Target, the Staphylococcus aureus transcriptional regulator SarT: MNDLKSKSNIKLMKRVLTTYELRKYLKKYFCLTLDNYLVLAYLDVFKNDEGKYFMRDIISYIGIDQSRIVKSVKELSKKGYLNKCRDPHDSRNVIIVVSVKQHNYIKNLLSEININET

Starting design, a 92-residue minibinder: MARYLRKLRGAQIALARIAARSGETSDSLARSIDDLRDTVQEIIAEIQEAQDDPDLSDADREALQMRMLQLMEAMAALHKIRRGYQARRRAQ

Predicted starting complex, target first:
Amino acid sequence: MNDLKSKSNIKLMKRVLTTYELRKYLKKYFCLTLDNYLVLAYLDVFKNDEGKYFMRDIISYIGIDQSRIVKSVKELSKKGYLNKCRDPHDSRNVIIVVSVKQHNYIKNLLSEININET
Amino acid sequence: MARYLRKLRGAQIALARIAARSGETSDSLARSIDDLRDTVQEIIAEIQEAQDDPDLSDADREALQMRMLQLMEAMAALHKIRRGYQARRRAQ
């Protein structure tokens, strides 16, 4: 293995270790998983005036297993960050509902999470 | 259910007392922050256990969700105060 491949592996390893540090930080100080964080970040980045989001769009954007997103949404609902309902026009669609107050809390929470401090 | 409410009230009082001390650099402030974080985590676990009851009414479910959000806010507030404390200690 040449020196360039070894240095590339070290860089990749450090990126992975940084993600594991973020996971421990989120759990210790915020009681959140990485999957929880991704869902909350999605809701903040794609905030809309209606406060309604299709579950399928969240799954599609984040691109991890559907079951992990569904589990994470259930956990966040239990923690009071969001609510779920069925689309009244198509009950196959799950809609995530986030009130103005919940959005403000999510925004403030995410502002306390600082990558430079992990 | 009534048990966690008393603990929640006590945690809210403790958080307010810590916030009032947030300018200090004393070791006792750091210990109080760490102790309250542990207490809040215990209350979270109790509420999560209550949320697992399949017979919860919608009203009870919504009340537990509200209390959980209050506890998540408390965790973030404690972390913010702890960071301020650490910054002041480094500046001494």

The site on SarT was mostly helical and came in three stretches. One ran from Tyr25 to Leu32 and included Tyr29, Phe30 and Cys31. Another ran from Ser77 to Asn83, with two adjacent lysines and Tyr81, and the third extended from Tyr105 past Glu112. The binder faced them with helices 2 and 3. Every structure and outcome here was predicted, and none was measured. Each candidate was built on the best design so far, called the working design, and compared with it.

Variant p.Arg83Tyr was predicted to be a compromised binder. Arg83, on binder helix 3, had formed salt bridges with target Glu112 and Glu117, whereas the tyrosine only grazed target Asn114. Binder Lys80 picked up a salt bridge to target Glu112, but apparently this could not make up for the lost charge.

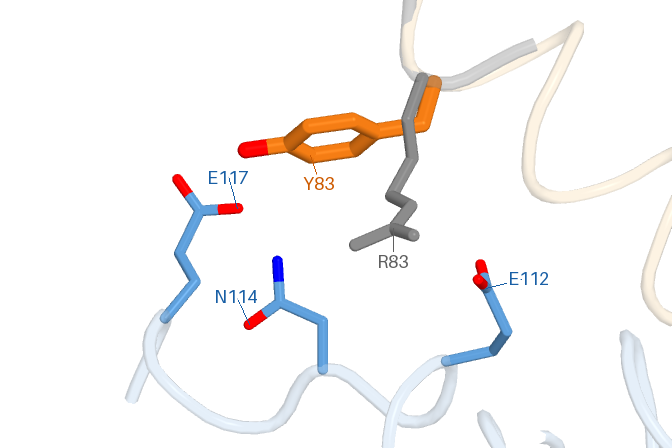
Binder p.Arg83Tyr, with the old side chain in gray, the new one in orange, and target Glu112, Asn114 and Glu117 in blue. Only one of the repeated predictions is pictured each time, with dashes for its possible hydrogen bonds; the discussion ignores those that don't recur across predictions.

With p.Gln41Glu and p.Ile44Met, both on helix 2, predicted binding went down sharply. Binder Gln41 had hydrogen-bonded to the backbone of target Lys28, and Ile44 had lightly brushed target Cys31. The candidate could not be placed reliably. Glutamate cannot donate a hydrogen bond as glutamine does, which is one possible cause, but the substitutions were not separated.

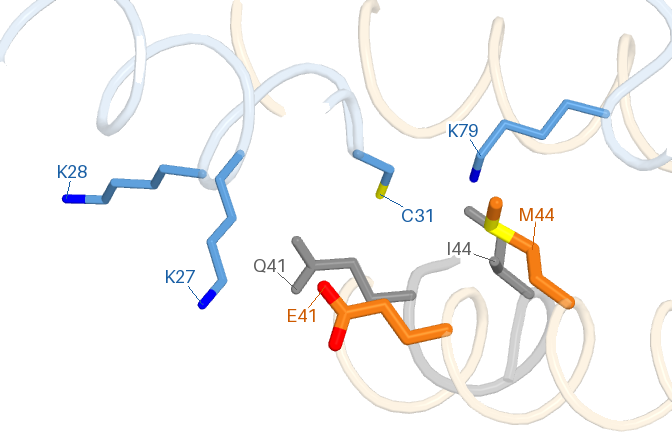
Binder p.Gln41Glu and p.Ile44Met with target Lys27, Lys28, Cys31 and Lys79.

With p.Gln48Val, p.Met75Leu and p.Arg82Leu, the binder ranked above the working design in predicted binding. On helix 2, position 48 traded a faint contact with target Lys79 for one with Lys78. On helix 3, Met75 had rested against target Tyr29 and Cys31, while Leu75 met target Phe30. Binder Leu82 covered target Tyr29, where the arginine had had no stable partner. Fitting aliphatic side chains around these two rings plausibly helped, though no single substitution can take the credit. All three were carried forward.

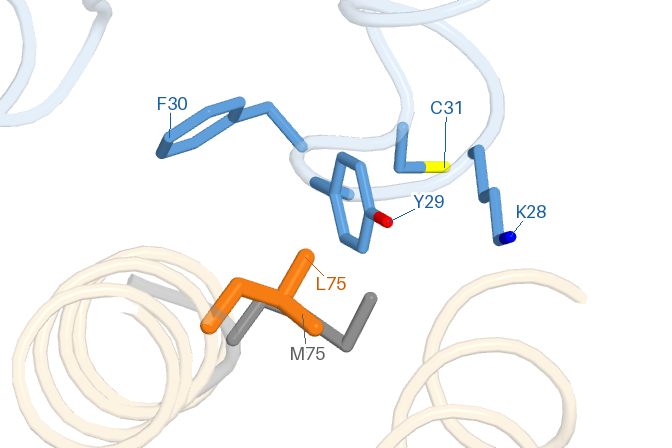
Binder p.Met75Leu with target Lys28, Tyr29, Phe30 and Cys31.

Next came p.Gln41Asp, p.Leu82Met and p.Arg90Lys. This candidate was computed to bind far more weakly than the working design. The shorter Asp41 lost the hydrogen bond to the target Lys28 backbone, and Met82 did not hold on to target Tyr29. Either loss could have mattered. Position 90 made no lasting contact in either form.

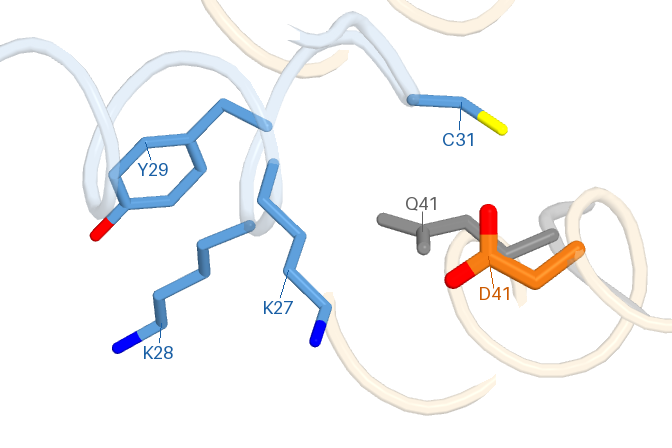
Binder p.Gln41Asp with target Lys27, Lys28, Tyr29 and Cys31.

The variant with p.Gln41Met and p.Met72Ile was modelled as a severely compromised binder. Met41 replaced the backbone hydrogen bond with nonpolar contacts to target Tyr29 and Cys31. On helix 3, Ile72 kept target Lys79 and Tyr81 but no longer reached Leu32. The added nonpolar contact seemingly could not replace glutamine's amide, methionine's reach, or both.

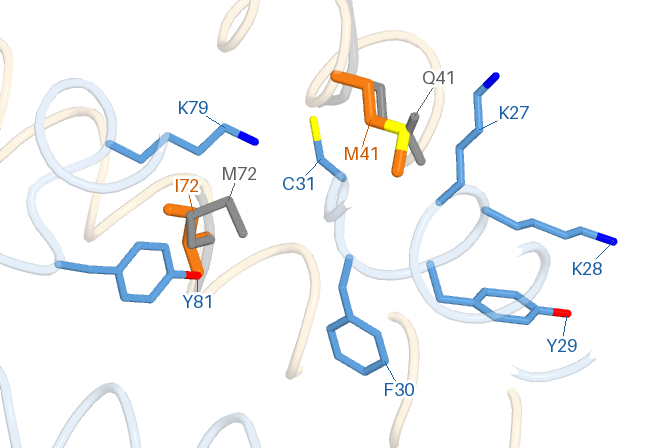
Binder p.Gln41Met and p.Met72Ile with target Lys28, Tyr29, Cys31, Lys79 and Tyr81.

With p.Arg37Phe, predicted binding stayed about where it was. Both side chains at this helix 2 position leaned on target Tyr29, suggesting that an aromatic ring could stand in for arginine there. New hydrogen bonds elsewhere brought no clear advantage, and the working design kept Arg37.

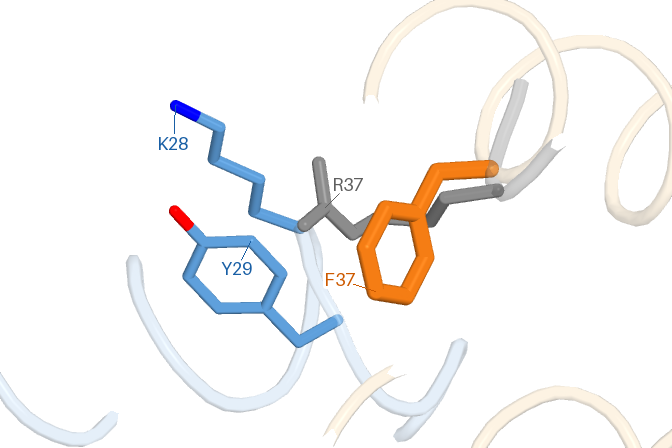
Binder p.Arg37Phe with target Lys28 and Tyr29.

With p.Ala76Leu, the binder was predicted to rank below the working design. The alanine, on helix 3, had touched target Glu112, and leucine added target Phe30, Tyr105, Asn108 and Leu109. Elsewhere, however, binder Ile44 lost target Cys31, binder Gln65 lost the target Ser77 backbone, and binder Met68 lost target Lys78. Leucine may have been bulky enough to shift how the helices sat.

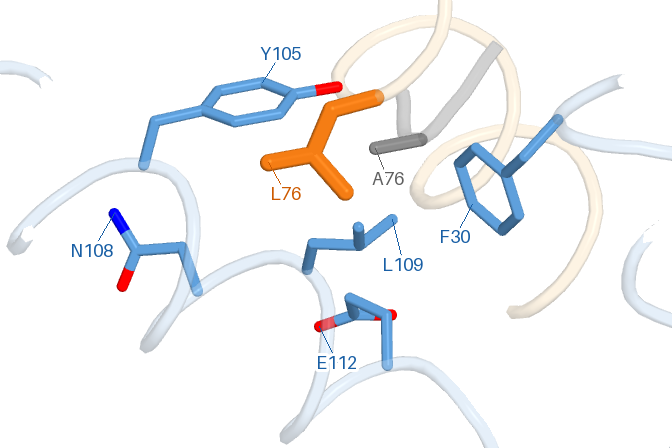
Binder p.Ala76Leu with target Phe30, Tyr105, Asn108, Leu109 and Glu112.

The next candidate combined p.Arg37Ala, p.Gln65Asn and p.Met68Asp. It was expected to bind far more weakly, and its placement was uncertain. The original residues had engaged target Tyr29, the Ser77 backbone, and Lys78 and Lys79, respectively. An aspartate near lysines may sound attractive, but much of a lysine side chain is hydrocarbon, which a carboxylate would suit poorly. The other substitutions could equally have been responsible.

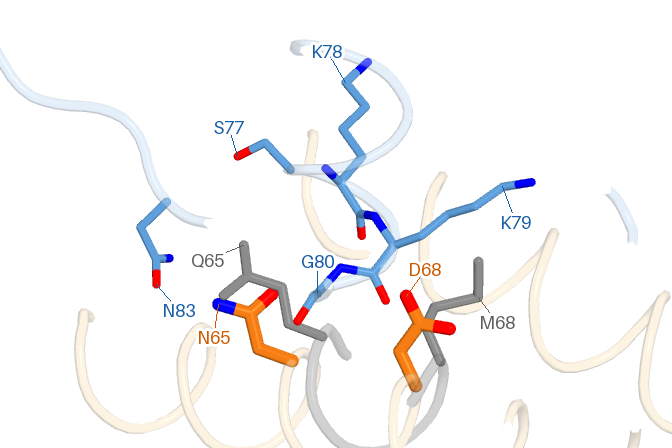
Binder p.Gln65Asn and p.Met68Asp with target Ser77, Lys78, Lys79, Gly80 and Asn83.

The variant carrying p.Arg37Ile and p.Glu73Trp behaved as a poorer binder in the predictions. Ile37 still met target Tyr29. Trp73, on helix 3, still lay against target Tyr105 but lacked the glutamate's hydrogen bond to target Asn108. Binder Met72 also slipped off target Leu32, so the larger ring appeared to offer little in return for what the candidate lost.

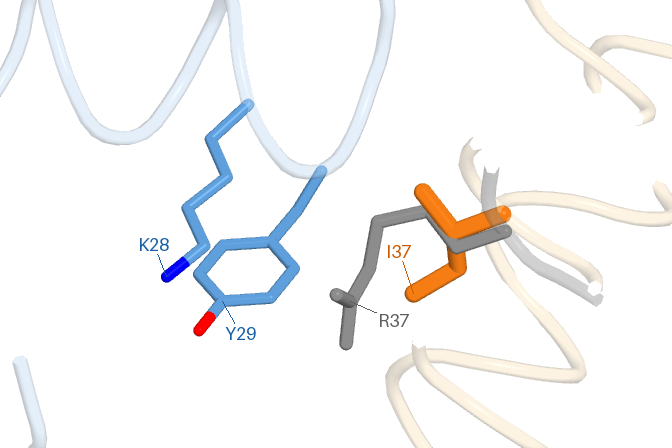
Binder p.Arg37Ile with target Lys28 and Tyr29.

With p.Gln51Asp, p.Met68Glu and p.Leu75Ile, computed binding fell steeply. Binder Gln51 had hydrogen-bonded to the target Lys78 backbone, Met68 had lain along target Lys78 and Lys79, and Leu75 had met target Phe30. No dependable arrangement emerged, so the cause stayed unresolved. Once again, a candidate adding acids near these lysines fared badly.

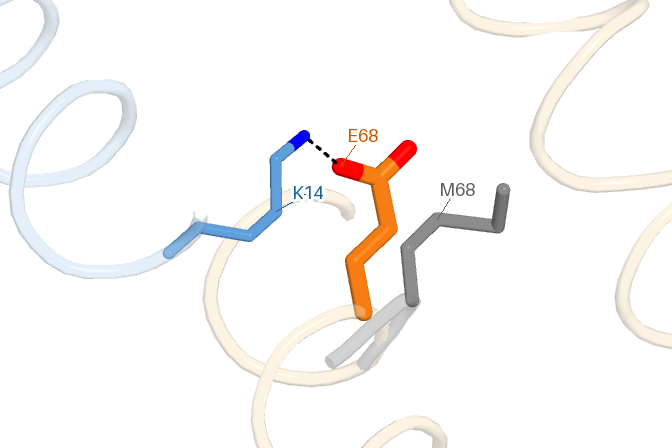
Binder p.Met68Glu with target Lys14, the old binder laid onto the new pose.

With p.Ala76Arg and p.Arg83Gln, the binder's predicted rank was below that of the working design. Arg76 reached target Phe30 and Leu109 and formed a salt bridge with Glu112. Gln83 gave up that position's bridge to the same glutamate and made only glancing contacts. Moving the charge along helix 3 did not seem an even trade, perhaps because position 76 had limited room.

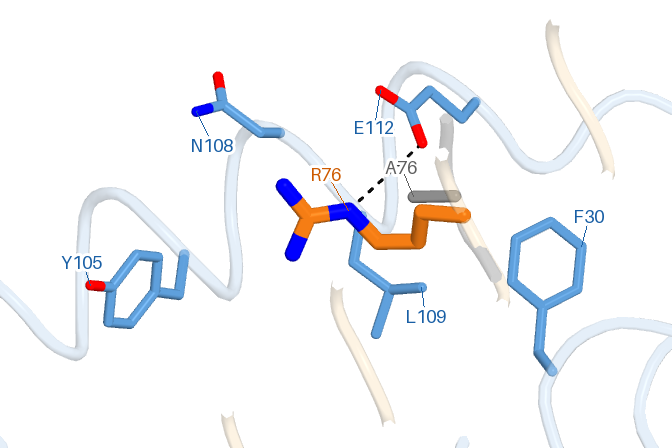
Binder p.Ala76Arg with target Phe30, Leu109 and Glu112.

Then p.Gln65Tyr was evaluated alone. This binder was predicted to bind much more weakly than the working design. The glutamine, on helix 3, had hydrogen-bonded to the target Ser77 backbone. A large, rigid ring may not have fitted there, although the modelled complex was too uncertain to confirm it.

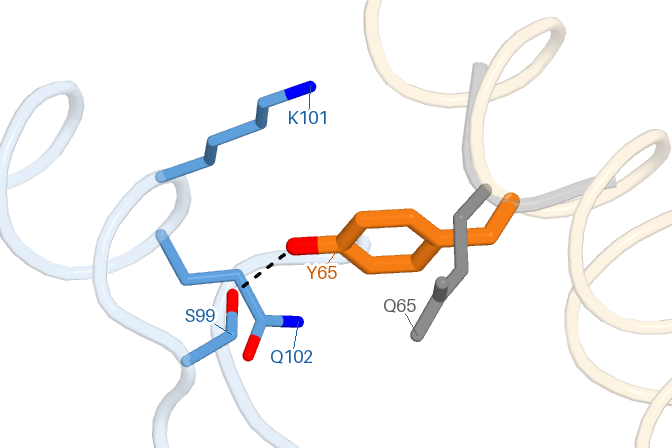
Binder p.Gln65Tyr with target Ser99, Lys101 and Gln102, the old binder laid onto the new pose.

The variant with p.Leu69Phe and p.Arg83Ser was modelled as a compromised binder. Phe69, on helix 3, touched the same target residues as leucine had: Gly80, Tyr81 and Tyr105. Ser83 lost the salt bridge to target Glu112 and only skimmed Asn116. That echoed the other replacements of binder Arg83, though a cost from the phenylalanine could not be excluded.

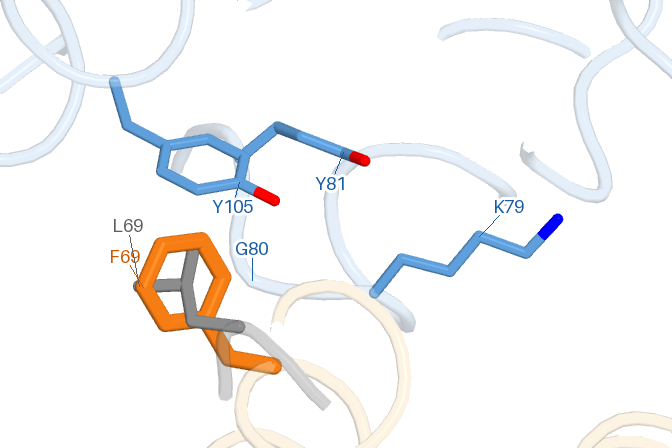
Binder p.Leu69Phe with target Lys79, Gly80, Tyr81 and Tyr105.

With p.Arg37Phe, p.Glu73Gln and p.Gln86Arg, expected binding held roughly level. Phe37 retained target Tyr29, and Gln73 retained target Tyr105 while losing the hydrogen bond to Asn108. Position 86, previously unengaged, gained a hydrogen bond to target Tyr29. Gains and losses may have cancelled, and none of the three was kept.

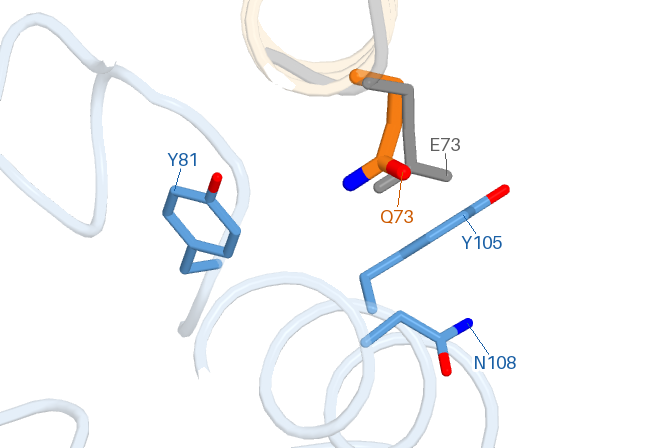
Binder p.Glu73Gln with target Tyr81, Tyr105 and Asn108.

With p.Ala76Val, the binder ranked slightly above the working design in predicted binding. Valine kept the contact with target Glu112 and added Phe30 and Leu109, without the losses elsewhere that had accompanied leucine. This suggested a small hydrophobic hollow, roomier than alanine needed but less suited to leucine or arginine. Val76 joined the working design.

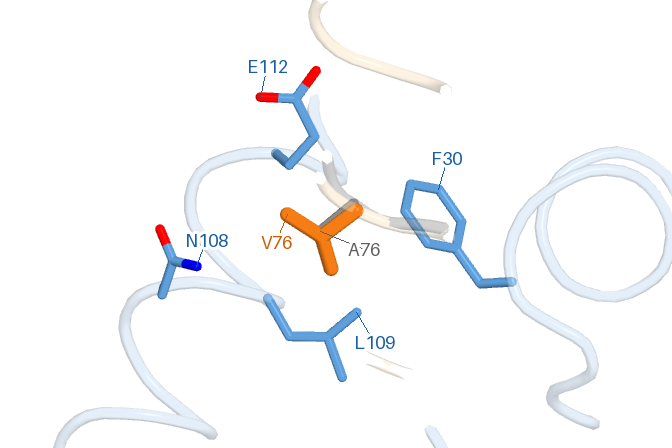
Binder p.Ala76Val with target Phe30, Asn108, Leu109 and Glu112.

The following candidate paired p.Ile13Arg with p.Met68Ala. It was computed to bind slightly more strongly. Position 13, on helix 1, had no persistent target contact before or after. Ala68 kept target Lys79 but released Lys78. Binder Val48 now settled against both lysines, and binder Gln65 traded its hydrogen bonds to target Ser77 and Asn83 for contact with Lys78. The smaller residue may have let its neighbours close in, but its effect was not isolated. Both substitutions were carried forward.

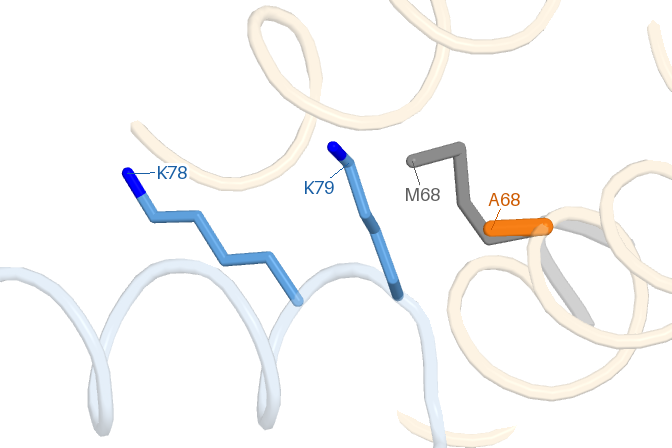
Binder p.Met68Ala with target Lys78 and Lys79.

The variant with p.Gln65Ser and p.Met72Asp came out as a weaker binder in the predictions. Ser65 only brushed the target from Ser77 to Gly80. Asp72 hydrogen-bonded to target Tyr81 and met Tyr105, but gave up methionine's contacts with target Leu32 and Lys79. A short, charged side chain probably suited this largely nonpolar spot poorly, though the serine may have contributed.

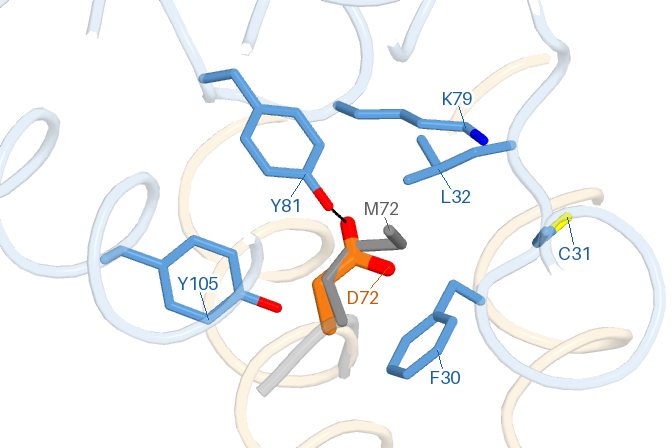
Binder p.Met72Asp with target Leu32, Lys79, Tyr81 and Tyr105.

With p.Arg37Met, predicted binding went down. In this working design, Arg37 both leaned on target Tyr29 and hydrogen-bonded to the target Lys28 backbone, despite the nearby like charge. Methionine kept only the tyrosine contact. The lost bond may have mattered, and since phenylalanine had been tolerated earlier, so might having a flat group beside that ring.

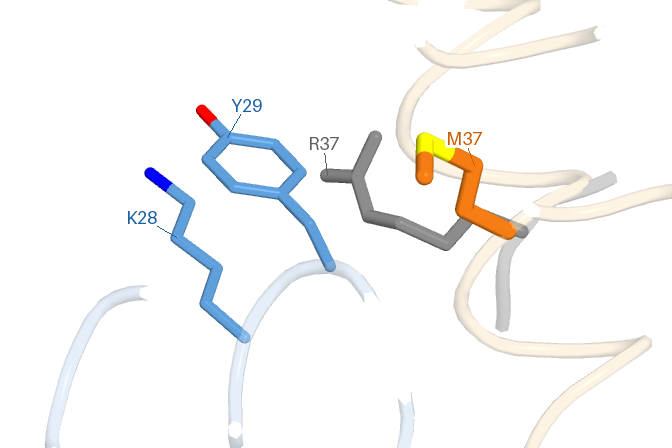
Binder p.Arg37Met with target Lys28 and Tyr29.

The best design overall therefore carried p.Ile13Arg, p.Gln48Val, p.Met68Ala, p.Met75Leu, p.Ala76Val and p.Arg82Leu. It ranked far above the start in predicted binding, and its interface was modelled with confidence.

Final sequence: MARYLRKLRGAQRALARIAARSGETSDSLARSIDDLRDTVQEIIAEIVEAQDDPDLSDADREALQMRALQLMEALVALHKILRGYQARRRAQ

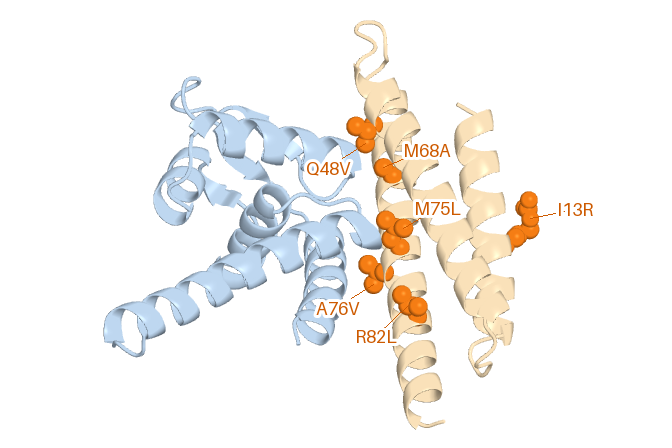
The whole final complex, with the target in pale blue, the binder in pale orange, and side chains that differ from the start as orange spheres.

For a binder to this face of SarT, the predictions favored well-sized nonpolar side chains along helix 3. These were Leu75 and Leu82 against target Phe30 and Tyr29, Val76 beside target Phe30 and Leu109, Met72 reaching target Leu32 and Tyr81, and Leu69 against target Tyr81 and Tyr105. Around target Lys78 and Lys79, they favored a design with compact Val48 and Ala68, while binder Asp52 supplied a salt bridge.

The favored polar anchors were binder Gln41 and Gln51 for the target backbone, binder His79 for target Tyr25 and Glu112, and binder Arg83 for that same glutamate. Binder position 37 did best with arginine or phenylalanine.

On their own, tyrosine at binder position 65 or 83, leucine at 76 and methionine at 37 were all disfavored. With less certainty, since they came in combinations, the predictions also argued against replacing binder Gln41 or putting acids at binder positions 51, 68 and 72.